# Mutational analysis of a nanobody against a bacterial sensory transduction regulator

The target was a sensory transduction regulator from Lactobacillales, or possibly one domain of it.

Target sequence: MAKGVATMYVSESFETVLKNRELKLDKKDLGNDGIAFLGLYSEEDDEFPFSVVFDDSQDRTDYQITYEGIGNGKDLGLDLFDVLFTINRLNQELVAYYTLLMDPDGELFIRYVGRVTPFETFTLYELLVMGSKIASEVRRTLLELKDENDI

Starting nanobody, numbered sequentially: QVKLEESGGGSVQAGGSLRLSCAASGHIFGDSAMGWFRQVPGKEREGVARIIPDDGLIWYADSVRDRFTISQDNAKNTVYLQMNSLKLEDTAIYYCTLFRLSRGLTKGGRYVWGQGTQVTVSS

Structure prediction before any mutation:
């Protein structure tokens, strides 16, 4: 076969998609083929961070999308068991392709880990847009849960 | 509306046993967790034992592990807490709880609390 892999990096292909959609993200070189795109998503009057990080290449490239500002599991007015029960059910019913996770400090975030080629970065953009909607819905659900359980 | 009917409390000497029951009325199970919290007056409530009826998953606080057993009778919408080898520090008001998430996840979950059952352990 005379054809090789694509001539551009996945991150450059993704950046072209972003430009075509008029979405401006802060690009950072992380070294060792690491590239990050940083942005904000909105919930009512507040803004929260998200990121797309690549182990960049001109071929199949691993990436992750992270949406933060979801909430804190320690602030829900729930016992830890019920926090974990809630997270498990939200993963079953609400977050679709993403996974809802809690770090040791109780901070909640959603994350997607995937793999794409330079020819498929529009699919990544679709996941990104979906992620912002999912993050907002999870945040709202957790706020309603907290309001109902504060005595 | 789900309501919780509690029974089985009382006084017992250290080393004795008691069995608590909690019957739920109304539409329950599925996306729910049941169990007990306890509270010593002036202190915060603490979880004692939990069960997820559909999954059969069970959790115990370290202070009661190997002495207390939670179980269920799904036909009667009832959970039981068998409390063995009771200690003075087990004296508290025990609250049956149900925590339920709304199907479809457009609403959050909430605790439903029983009225509480006194357990008193004496030497």

All structures and binding effects described here were predicted by computation, and none was measured.

(1) The R50W/L105I/G108D variant was predicted to bind less tightly than the starting design, which remained the template. In the template, R50 in CDR2 lay against target F81 and formed a salt bridge with target D82. In CDR3, L105 contacted target L90 and E93, and G108 grazed target L145 and E148. The variant could not be placed reliably, but losing the salt bridge and adding a carboxylate near an acidic helix were both plausible costs.

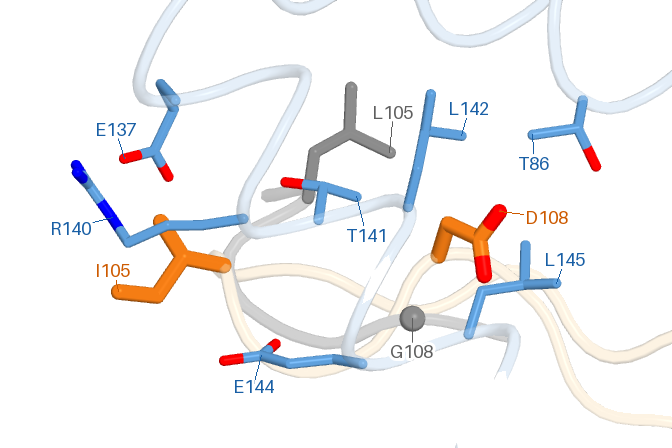
L105I and G108D overlaid on the template's pose near target T141, E144 and L145, with old side chains gray, new ones orange and target residues blue. In every panel, a dashed line is a polar contact in that particular model; the text goes by what most predictions agree on, which may be fewer bonds.

(2) Once L105I and T106R were introduced, the modelled interaction strengthened, and this variant became the template. I105 lost the leucine's contacts with target L90 and E93. However, where T106 had only brushed target E137 and E144, the longer, positively charged R106 formed a salt bridge with E144, a possible source of the gain. Elsewhere, binder A33 met target F81 and F85, the G109 backbone gained a hydrogen bond to target E148, and L101 lost contact with target F85.

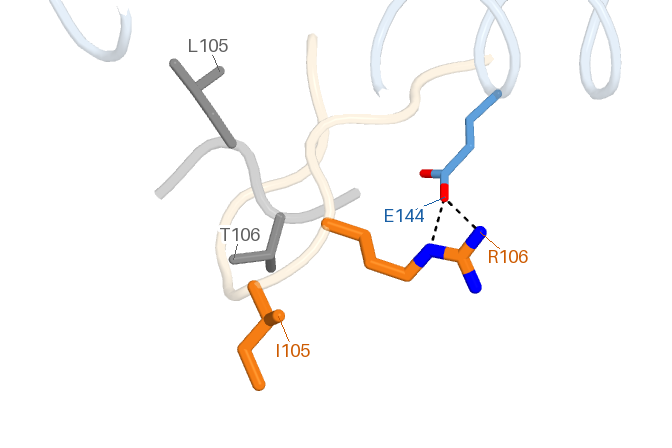
L105I and T106R with target E144, the previous binder overlaid on the new pose.

(3) The predicted consequence of A33V, L57F and Y111K was stronger binding, and all three were carried forward. V33 in CDR1 kept the contacts with target F81 and F85 using a larger side chain, while F57 in CDR2 settled against F81, which leucine had scarcely reached. In CDR3, K111 exchanged the tyrosine's hydrogen bonds to target D79 and D82 for salt bridges, retaining the contact with target L78 and the backbone hydrogen bond to target N149. Binder R50 gained a salt bridge with target D79 and L101 regained target F85, although G109 lost its bond to target E148. Fuller hydrophobic packing and better charge pairing may both have contributed.

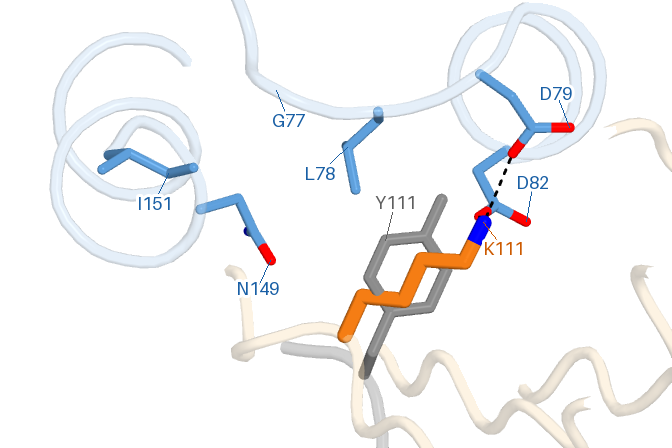
Y111K with target L78, D79, D82 and N149.

(4) With S32K and K111T in place, predicted binding fell sharply, and the template was kept. S32 in CDR1 had only skimmed target F85, whereas K111 had paired with target D79 and D82. No dependable pose emerged. A short, neutral threonine could not supply those salt bridges, though a bulky lysine at position 32 may also have interfered.

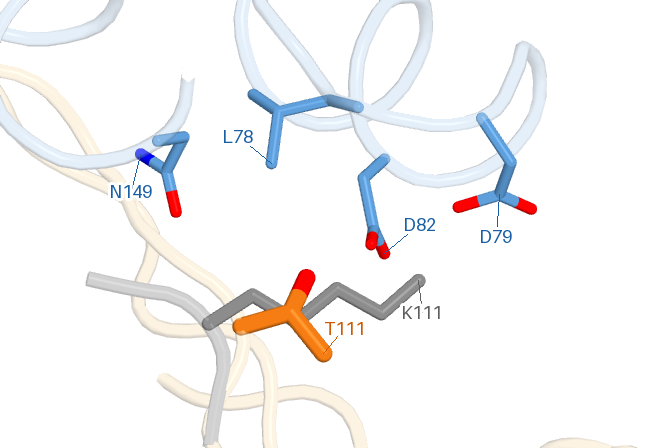
K111T overlaid on the template's pose beside target L78, D79, D82 and N149.

(5) For S32V, I52F and F99N, the model indicated severely impaired binding, and the variant was discarded. In the template, I52 in CDR2 rested on target F81 and F85, and F99 in CDR3 sat among target L78, D82, F85 and L145. The variant adopted a different pose, with F52 against target K28 and L38 and neither V32 nor N99 in steady contact. A polar residue at 99, extra bulk at 52, or both may have disrupted the hydrophobic centre of the interface.

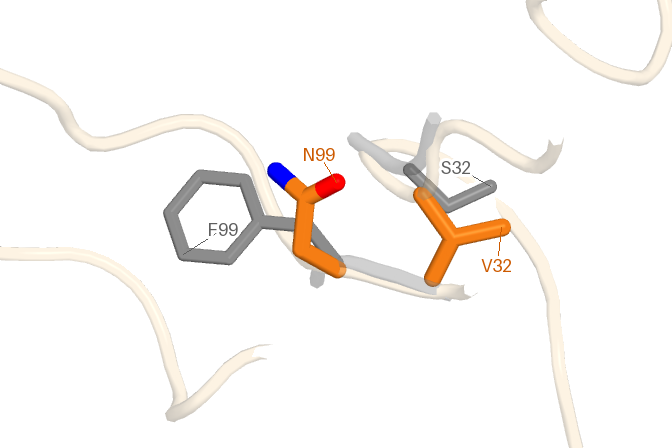
F99N and S32V, with the previous binder overlaid on the new pose and no target residue near enough to draw.

(6) All told, the I52T/F99L variant was computed to bind far more weakly than the template and was not retained. Its position on the target was uncertain. Both mutations shrank side chains that had contacted target F85, and threonine added polarity. This suggested that hydrophobic bulk mattered here, without showing which position mattered more.

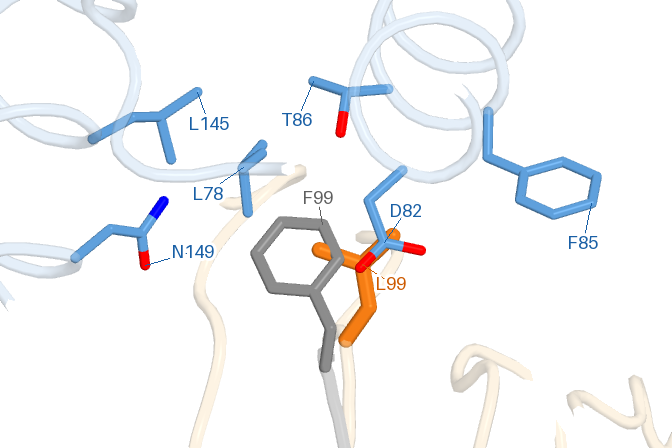
F99L with target L78, D82, F85 and L145.

(7) The S32V/G108L/R110G variant was predicted to bind much less tightly, leaving the template unchanged. Binder S32 and G108 had made only glancing contacts, while R110 in CDR3 had leaned on target E148. Without a reliable pose, the cause stayed unclear. Leucine may have crowded target L145 and E148, or removing one glycine and adding another may have reshaped the loop.

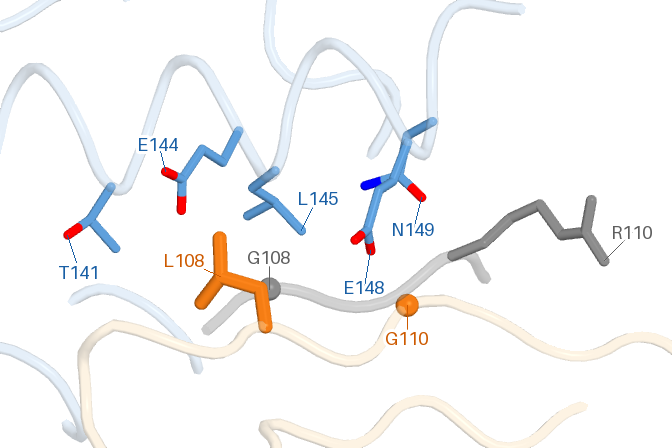
G108L and R110G with target E144, L145, E148 and N149.

(8) Once R103K and R110K were introduced, the predicted interaction strengthened, giving a new template. Both CDR3 mutations preserved positive charge. Position 103 had no lasting target contact before or after, and K110 only brushed target E148 and N149, where arginine had packed against E148. Binder I105 gained a hydrophobic contact with target L94, so a small loop adjustment may have helped, but the mutated residues' own contacts did not explain the gain.

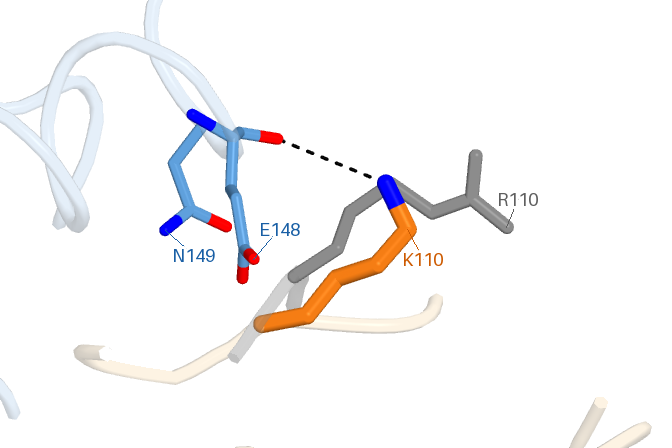
R110K with target E148 and N149.

(9) The computed consequence of G30S, S32A and P53R was greatly weakened binding, and the template stood. Neither G30 in CDR1 nor P53 in CDR2 had engaged the target, S32 had barely reached target F85, and the variant could not be positioned with confidence. Because glycine and proline strongly influence backbone geometry, altered loop shape was a possible cause.

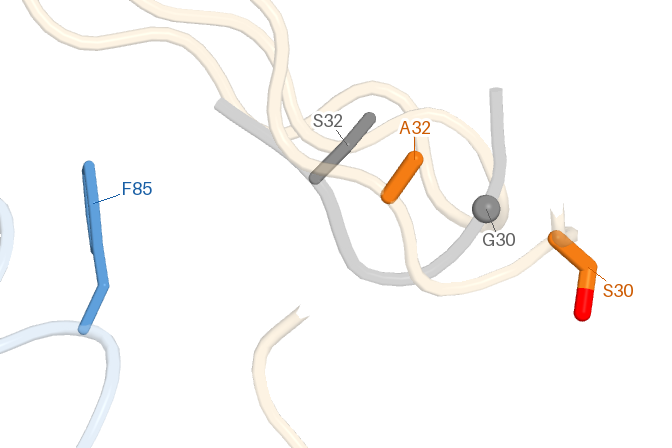
S32A and G30S with target F85.

(10) With S32A and S102A in place, modelled binding fell, and the variant was set aside. A32 grazed target F85 as serine had, and position 102 in CDR3 still made no steady contact. Elsewhere, binder F37, a framework residue, lost its contact with target D79, and R106 lost one with target L94. The effect of removing the two hydroxyls therefore appeared indirect.

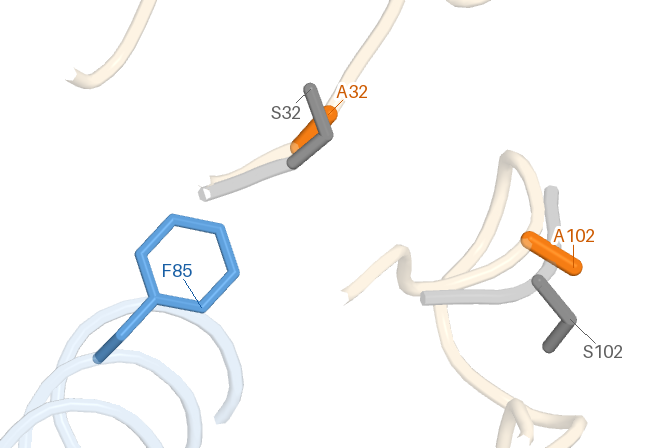
S32A and S102A with target F85.

(11) For S32I, F99A and K107H, the model returned greatly impaired binding, and the template was retained. No trustworthy pose was obtained. Alanine was unlikely to fill the space that F99 had occupied among target L78, D82, F85 and L145. The variant also enlarged position 32 and removed a CDR3 lysine that had lightly touched target E144 and E148, so the loss could not be assigned to one mutation.

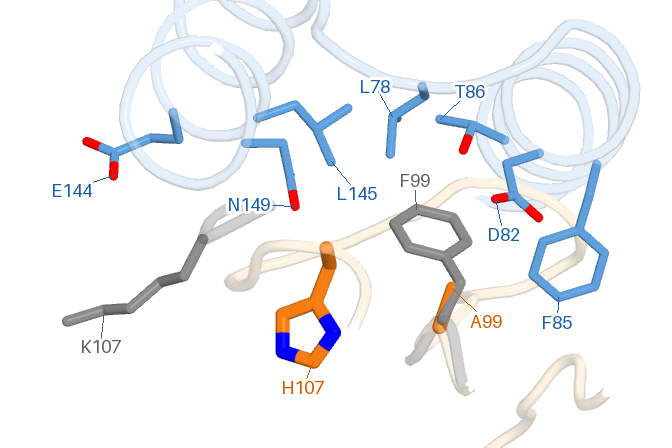
F99A and K107H overlaid on the template's pose near target L78, D82, F85, E144 and L145.

(12) Overall, the S32A/V33P variant was expected to bind far more weakly and was dropped. P33 still contacted target F81 and F85, but A32 no longer grazed F85. Binder D31 lost its salt bridge with target R89, L101 and I105 lost contacts with target T86 and R89, respectively, and R106 approached the like-charged target R140. Proline may have distorted CDR1 and shifted the neighbouring CDR3.

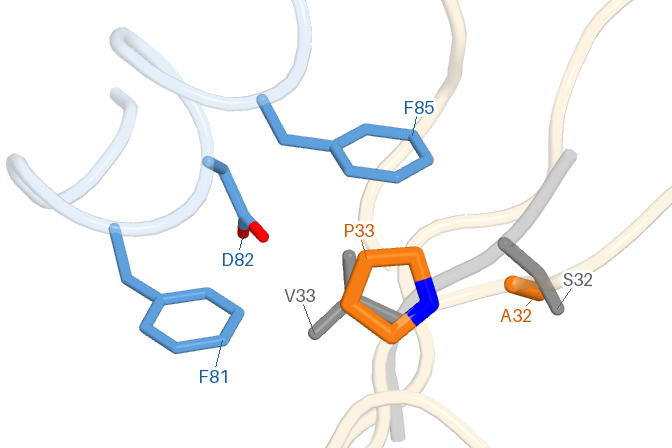
V33P and S32A with target F81, D82 and F85.

(13) The F29P/I58T/R100Q variant was predicted to bind about as tightly as the template, which was kept. None of these positions, one in each CDR, contacted the target steadily before or after, which probably explained the tolerance. Binder I105 and K111 lost packing against target L94 and D82, respectively, at no evident cost.

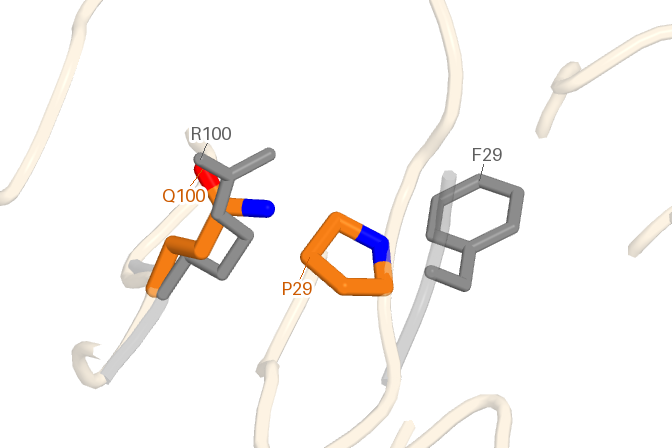
F29P and R100Q, with the previous binder overlaid on the new pose and no target residue near enough to draw.

(14) Once S32A, I58T and G104D were introduced, the computed interaction strengthened, and the variant became the template. Position 32 still only skimmed target F85, while positions 58 in CDR2 and 104 in CDR3 remained without steady contacts. Binder D31 gained packing against target R89, and I105 lost contact with target E93. These changes did not clearly explain the gain, but the result showed that S32A, previously seen only in poorer variants, could be accommodated.

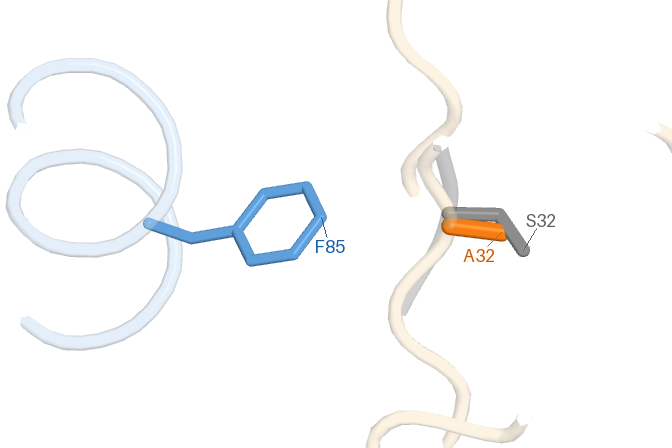
S32A with target F85.

(15) The predicted consequence of R50E and K111T was much weaker binding, and neither mutation was adopted. Both original residues had formed salt bridges with target D79 and D82. E50 still lay against target F81 but placed a negative charge beside both aspartates, while T111 barely reached target L78. Replacing attraction with repulsion was the likely cause.

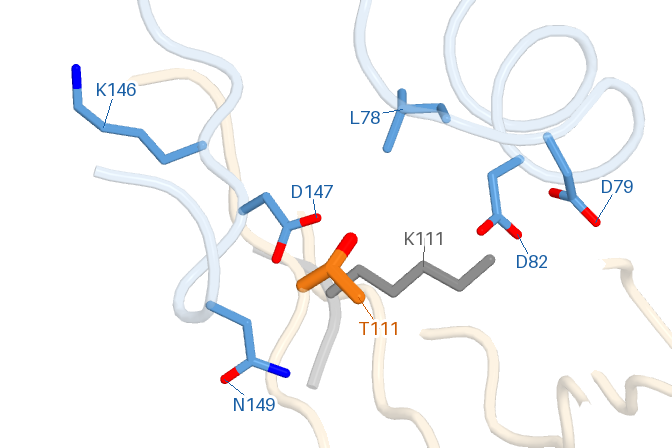
K111T with target L78, D79, D82 and N149.

Variant 14 was the best design overall, with a confidently modelled interface and far stronger predicted binding than the starting nanobody. It carried S32A, A33V, L57F, I58T, R103K, G104D, L105I, T106R, R110K and Y111K.

Final sequence: QVKLEESGGGSVQAGGSLRLSCAASGHIFGDAVMGWFRQVPGKEREGVARIIPDDGFTWYADSVRDRFTISQDNAKNTVYLQMNSLKLEDTAIYYCTLFRLSKDIRKGGKKVWGQGTQVTVSS

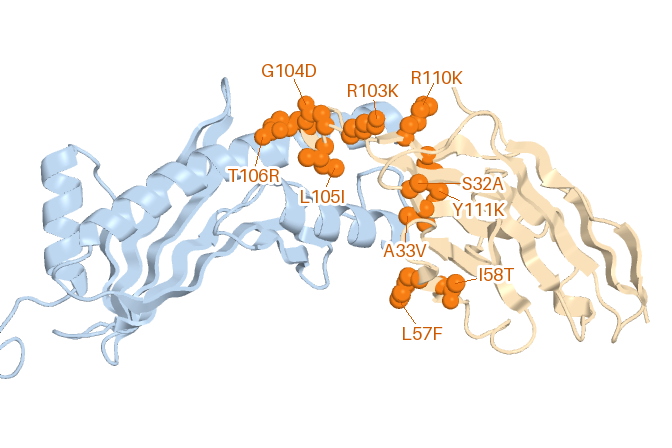
The final complex, with the target pale blue, the binder pale orange and side chains differing from the start shown as orange spheres.

The predictions favored a binder that covered target F81 and F85 with hydrophobic side chains: aliphatic V33, I52 and L101, and aromatic F57, W59 and F99. Beside this patch, they favored long, positively charged residues at binder positions 50 and 111, paired with target D79 and D82. Around the edge, binder D31 paired with target R89, I105 contacted target R89 and L90, and R106 ended against target L94 rather than E144. The G109 backbone hydrogen-bonded to target E148 and N149.

Because mutations were always combined, individual roles remained inferences. The predictions nevertheless disfavored every variant that replaced binder F99, I52 or G108, removed the positive charge at 50 or 111, enlarged position 32, placed proline at 33, or replaced G30 and P53 together.